Editing a nanobody against the regulator PuuR

The target was the HTH-type transcriptional regulator PuuR from Planctomycetaceae: MTTIEEKFGKIVRQLREQQGHSQEGFASLAGVHRTYMSSIERGKVQVSIHVAQKLADALGMPLSKVFAQLEKLP

The starting nanobody, numbered sequentially along its chain: QVQLQESGGGLVQAGGSLRLSCAASGSVSGINYYGWYRQAPGKQRELVAVILGSRTYLADSVKGRFTISRDNAKNTVYLQMDSLRPEDTAVYYCNARQRNPDAKSYWGQGTQVTVSS

Predicted complex (target, then binder):
């Protein structure tokens, strides 16, 4: 059963890659450490609302739209 | 409700420099994300640079050669392009995005950059 952390990490990774960001460059843009960014994308950490907002800002997207895409995953 | 106007494109020899400008007008007070994208013939549009508040991102293909900056007083974003290569030839598009879910992503019409060998 896919966890919410795994779904969130997958959507963030997909959006980041679709926009052409490297993982390291995206982490720097979002203001998070690169190892933390890797853990987020792999679904290995629980992400605070504050961190989720920083990631959405770096994607240039409303946080609500990020979650809307997450909710479309199986 | 937001208009983006690119300028500064043109024809330049390899190794040369150009500075692109993107002037934003309209309801700009809520915009903190600006991006530069480029699209070469037959290729997908690709990300070149982003400025988000005081933080910046540059694609690996342009690191060390391009710089993104902004002048908030003029609502203008710049892409300084140095050491240009023929592979940088593309139409360059300015993009602005808002956090508000009711707002739209905004794009300019593009400016052509052509780098001759």
């Amino acid at each position: 059963m896919t966890t919410i952390e795994e779904k969130f990490g997958k959507i963030v990774r997909q959006l980041r890659e679709q926009q052409g960001h490297s993982q390291e460059g995206f982490a720097s843009l979002a203001g998070v450490h690169r190892t933390y960014m890797s853990s987020i994308e792999r679904g290995k950490v629980q992400v605070s609302i504050h961190v989720a907002q920083k990631l959405a800002d770096a994607l240039g997207m409303p946080l609500s739209k990020v979650f809307a895409q997450l909710e479309k995953l199986p | 409700q937001v208009q983006l106007q690119e300028s500064g494109g043109g024809l330049v020899q390899a190794g040369g420099s150009l500075r692109l400008s993107c002037a934003a007008s309209g309801s700009v007070s809520g915009i903190n994300y600006y991006g530069w994208y480029r699209q070469a013939p037959g290729k997908q549009r690709e990300l070149v640079a982003v400025i988000l508040g005081s933080r910046t991102y540059l694609a690996d293909s342009v690191k060390g050669r391009f710089t993104i900056s902004r002048d908030n007083a003029k609502n203008t974003v710049y892409l300084q392009m140095d050491s240009l290569r023929p592979e940088d030839t593309a139409v360059y598009y300015c993009n602005a995005r808002q956090r508000n879910p009711d707002a739209k992503s905004y794009w300019g019409q593009g400016t052509q950059v052509t780098v001759s060998s």

All structures and binding outcomes here were estimated by computation, and none was measured.

The first mutant carried R99D in the binder's CDR3, and the predicted effect was weaker binding. R99 had formed a salt bridge with the target's D57 and rested against its Q53. Aspartate kept no steady contact, and its negative charge may have been unwelcome near that acidic target residue. The starting design remained the current lead.

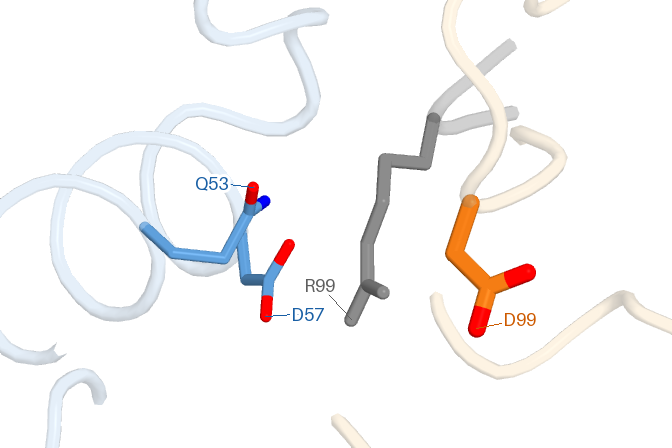
R99D near target Q53 and D57, with the old side chain in gray, the new one in orange and target residues in blue. In every panel, a dashed line is a polar contact in that particular model; only those that persist from model to model count as bonds in the text.

Combining L52V and R55G in CDR2 with P101L in CDR3 gave a worse predicted binder than the current lead. Valine still reached target L29 and D57 but lost A58, while glycine gave up target G31 and only grazed L29. L101 brushed target P62, where proline had packed. Thinner contact could explain the decline, though no edit could be blamed individually, and all were dropped.

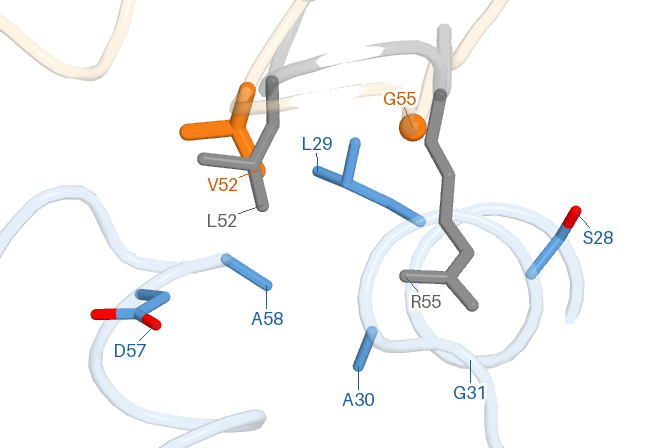
L52V and R55G beside target L29, G31, D57 and A58.

With R99P in place, the binder was predicted to bind better. Proline gave up the salt bridge to target D57, so that pairing was evidently dispensable. The pose shifted: the binder's R97 gained a hydrogen bond to the target's G60 backbone and contact with M61, and its N100 settled against target Q53. Proline restricts the backbone and may have favored a useful CDR3 shape. This became the current lead.

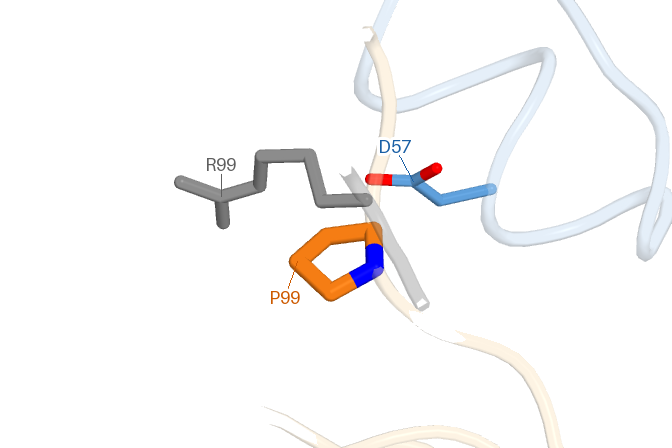
R99P near target D57, with the old binder overlaid on the new pose.

Upon the CDR3 edits P99H, N100K, P101Y and A103I, the complex was predicted to form far less readily. N100 had hydrogen-bonded to target D57 and the backbone of M61 and L63, whereas lysine merely skimmed P62. The pose moved, and the binder's R97 lost its bond to target G60. New packing by H99 on target M61 and I103 on K65 apparently did not compensate, and the set was discarded.

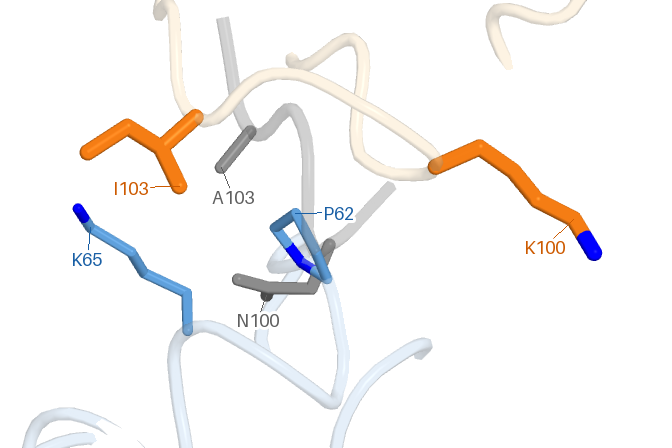
N100K and A103I near target P62 and K65, with the old binder overlaid on the new pose.

The Y57E mutant, edited in CDR2, showed better predicted binding. Tyrosine had hydrogen-bonded to the target's G20 backbone and lain against H21 and L29. Glutamate bonded to H21 itself and packed against H21, G25 and L29. In the shifted pose, the binder's R97 traded its bond to target G60 for bonds to Q19 and the L59 backbone. A carboxylate can accept a hydrogen bond from histidine, which may explain the gain. Y57E was carried forward.

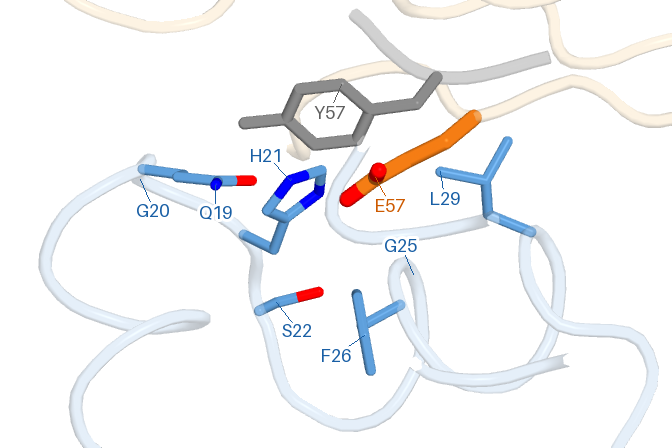
Y57E among target G20, H21, G25 and L29.

It seemed that D102E, in CDR3, left predicted affinity about where it was. Both acids made only glancing contact with target K65, so the extra length bought nothing visible. The current lead kept D102.

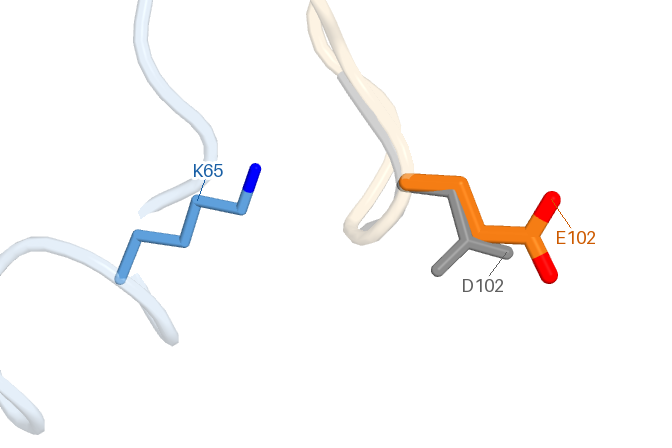
D102E near target K65.

The next mutant combined Y33V in CDR1, L52I and T56S in CDR2, and R97T in CDR3, and its predicted effect was much weaker binding. No reliable pose emerged, so the new contacts were unknown. The edits replaced the binder's Y33 against target G60, its L52 against L29, D57 and A58, and the hydrogen-bonding R97. Threonine lacks arginine's reach, making it one suspect among several. None was kept.

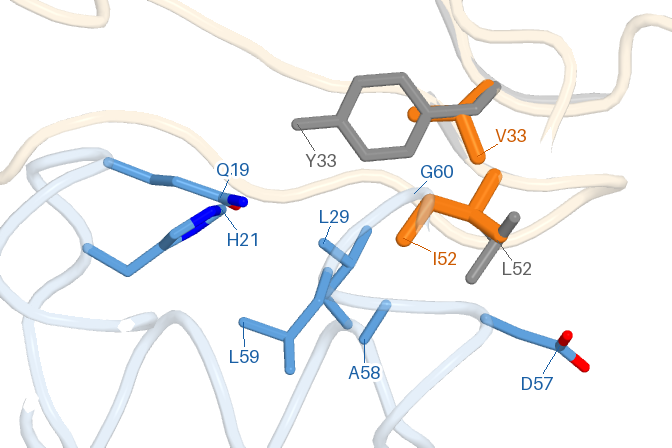
L52I and Y33V near target L29, A58 and G60, with the mutant overlaid on the earlier pose.

N32R and Y33R in CDR1, together with K104L in CDR3, made a better predicted binder. Y33 had simply leaned on target G60, but R33 hydrogen-bonded to Q19, H21 and the A58 backbone, as suits a long side chain rich in donors. L104 packed against target P62 and K65, where lysine had held no steady contact. The binder's framework Y37 also gained a bond to the target's Q19 backbone, and R97 exchanged Q19 for the G60 backbone. Position 32 stayed clear of the target. Credit could not be divided, and all three edits entered the current lead.

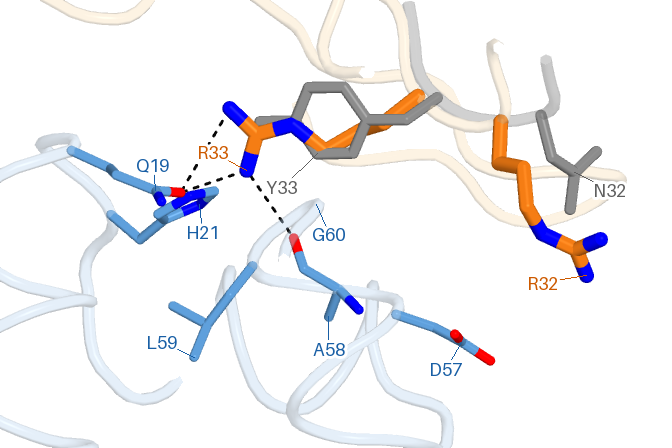
Y33R and N32R, shown with target Q19, H21, A58 and G60.

With R33L in CDR1 and V50W and E57N in CDR2, the binder was expected to bind far worse. The model could not place it with confidence. Leucine cannot make R33's side-chain hydrogen bonds, tryptophan might crowd target L29 where valine had fitted, and asparagine removed the charge beside target H21. Any of these could have contributed, and the current lead stood.

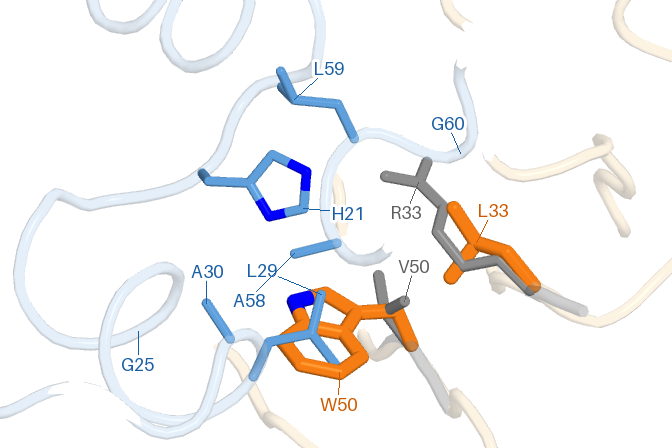
R33L and V50W near target H21, L29 and A58, with the mutant overlaid on the earlier pose.

Upon Q98K in CDR3, the complex was expected to form about as readily as before. Glutamine had only brushed target G60, and lysine found no steady partner, consistent with a side chain at the margin of the interface. The edit was not adopted.

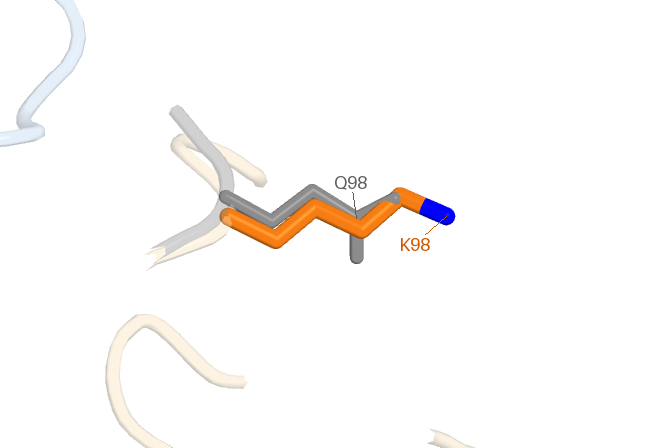
Q98K, with no target residue close enough to be drawn.

The mutant with E57N alone showed much poorer predicted binding. Asparagine still hydrogen-bonded to target H21 and touched G25 and L29, although it stopped packing on H21, and the binder's L104 lost target P62. Such modest contact changes did not explain so large a drop. Glutamate's charge or length may have mattered beyond the hydrogen bond itself, and E57 stayed.

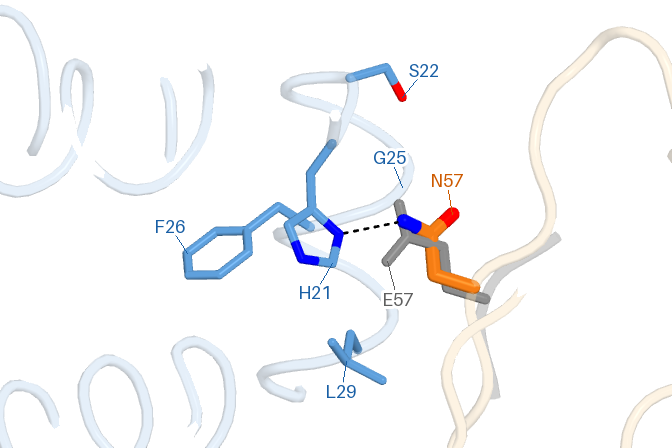
E57N beside target H21, G25 and L29.

R55I and E57L in CDR2, with P99Q in CDR3, appeared to leave predicted affinity far lower. L57 retained only target G25, losing H21 and L29, and I55 kept target L29 but lost G31. Q99 made new hydrogen bonds to target D57 and the M61 backbone, while the binder's R97 lost its bond to G60. The result fitted a preference for glutamate at binder position 57 without isolating it, and the edits were set aside.

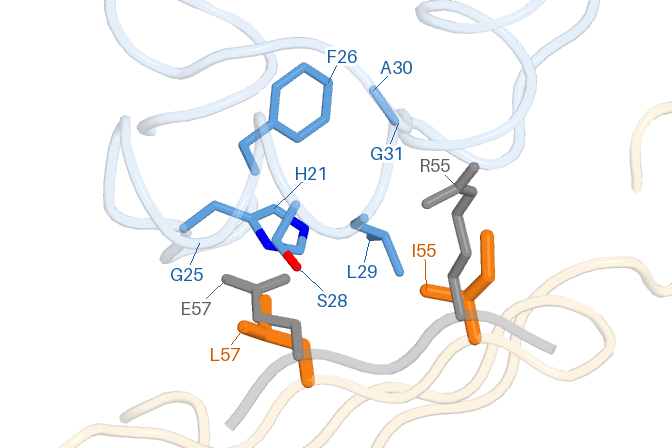
E57L and R55I near target H21, G25, L29 and G31.

The computed effect of V50P, in CDR2, was much weaker binding. Proline kept valine's contact with target L29 and added H21, but the binder's Y37 and R97 lost their bonds to the backbone of target Q19 and G60, respectively. Proline has no backbone NH and often distorts a strand, so it may have disturbed the surface presenting those residues. V50 was retained.

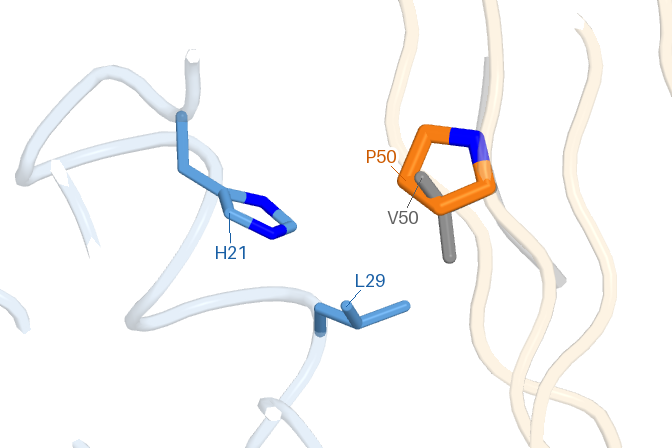
V50P beside target H21 and L29.

The CDR3 mutant N100W was predicted to be about as good a binder as the current lead. By this stage N100 no longer held its earlier hydrogen bonds and only grazed target P62, as did tryptophan. The large ring apparently found little to grip and was not carried forward.

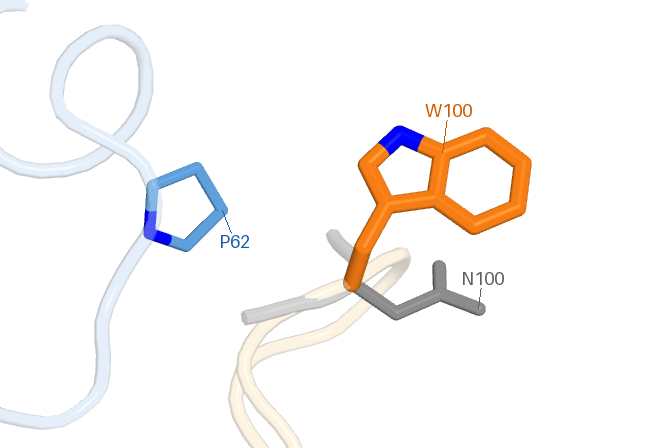
N100W near target P62.

With L52E in CDR2, the binder was predicted to bind worse. Leucine had nestled against target L29, D57 and A58, whereas glutamate made no steady contact and the binder took a different pose. A negative charge probably suited neither that partly hydrophobic patch nor its aspartate. L52 stayed.

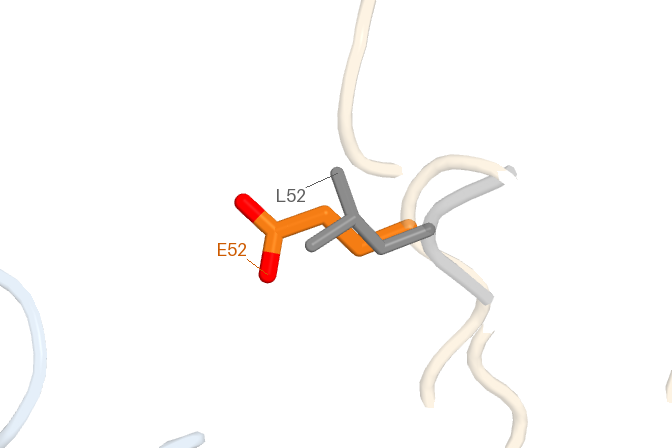
L52E, with the old binder overlaid on the new pose and no target residue close enough to be drawn.

Upon R33Q, L52R and R97Q, one in each CDR, the complex was predicted to form far less readily. No trustworthy pose was found. Both arginines that bonded to the target's A58 to G60 backbone had become shorter and neutral, and a charge had replaced the leucine on target L29. Their separate effects were unknown, and none was kept.

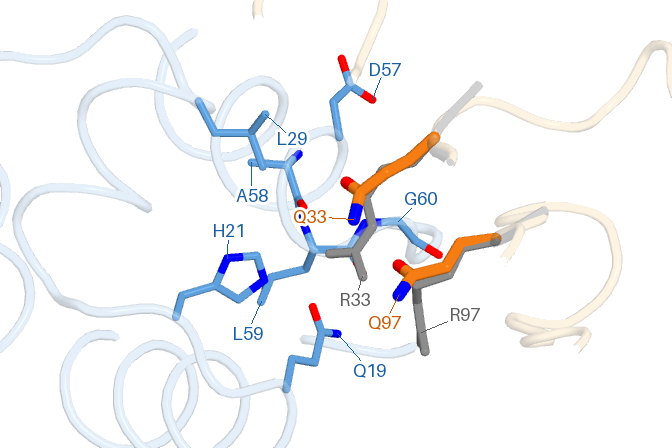
R97Q and R33Q near target Q19, H21 and A58 to G60, with the mutant overlaid on the earlier pose.

The single CDR3 edit R97L showed much poorer predicted binding. Leucine still touched target G60 but could not reproduce arginine's hydrogen bonds to the L59 and G60 backbone. The binder's P99 and L104 also lost target P62, suggesting that R97 had helped anchor the loop. The current lead was unchanged.

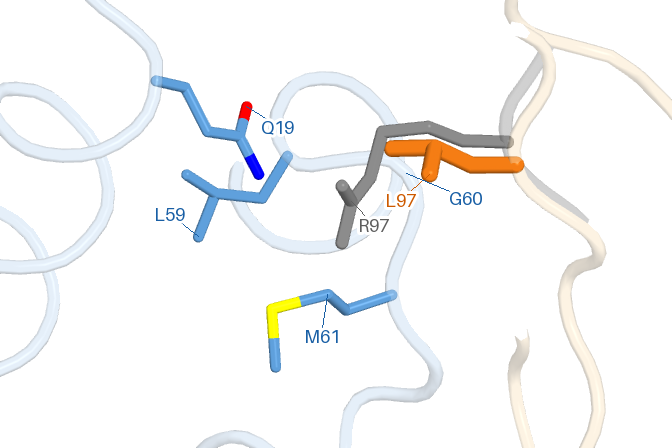
R97L beside target L59, G60 and M61.

It seemed that Y34M in CDR1, with D102E, A103P and S105E in CDR3, raised predicted affinity. E102 formed a salt bridge with target K65, where D102 had no steady contact, and the other edited positions remained off the target. Since D102E alone had made little difference in an earlier lead, the accompanying edits may have helped position it, perhaps through proline stiffening the loop. All four were carried forward.

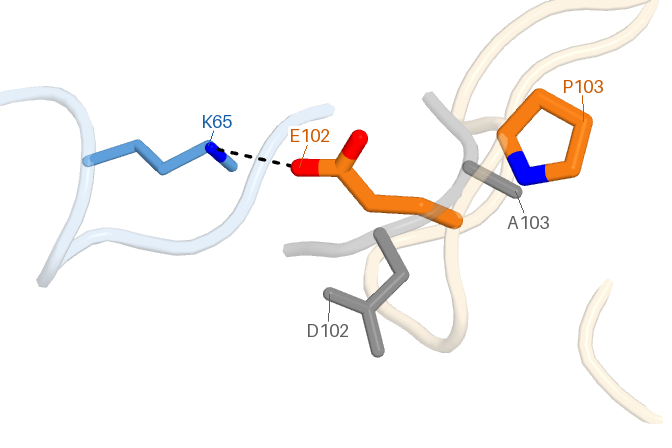
D102E and A103P near target K65.

E57Y in CDR2, with R97K and E102Y in CDR3, gave a far worse predicted binder than the current lead. Y57 bonded to the target's G20 and S22 backbone instead of H21. K97 touched target G60 without arginine's hydrogen bonds, and Y102 lost the salt bridge to target K65. The binder's L104 also came away from target P62 and K65. These losses came together, so their shares were unclear, and the edits were dropped.

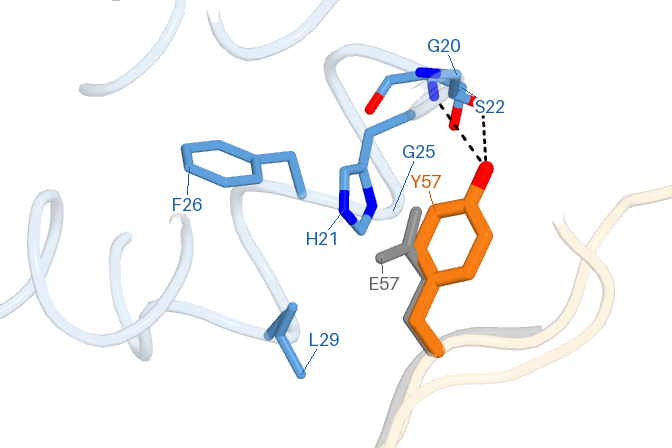
E57Y among target G20, H21, S22 and L29.

The best design overall carried N32R, Y33R, Y34M, Y57E, R99P, D102E, A103P, K104L and S105E. It was predicted to bind far better than the start, with a confidently modelled interface: QVQLQESGGGLVQAGGSLRLSCAASGSVSGIRRMGWYRQAPGKQRELVAVILGSRTELADSVKGRFTISRDNAKNTVYLQMDSLRPEDTAVYYCNARQPNPEPLEYWGQGTQVTVSS

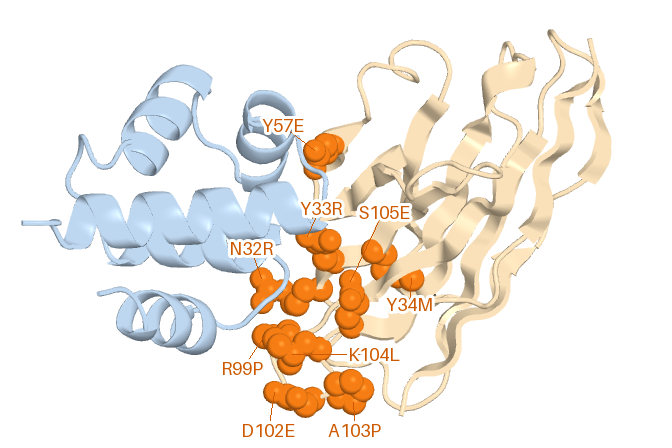
The final complex, with the target in pale blue, the binder in pale orange and side chains that differ from the start as orange spheres.

For this target, the predictions favored a binder with arginines at 33 and 97, supplying hydrogen bonds to the target's A58 to G60 backbone, with R33 also reaching Q19 and H21. They favored glutamate at binder position 57 against target H21, and hydrophobic V50 and L52 against target L29, flanked by R55. The framework contributed Y37 at target Q19 and L47 at G20 and H21. In CDR3, they favored proline at 99 and, within combined edits, E102 pairing with target K65 and L104 resting on P62 and K65.

The predictions argued against replacing the binder's R97 or E57, even with residues that preserved some contacts, and against proline at 50 or an acid at 52 or 99. Binder positions 98 and 100 tolerated the single edits tried there, but offered no predicted gain.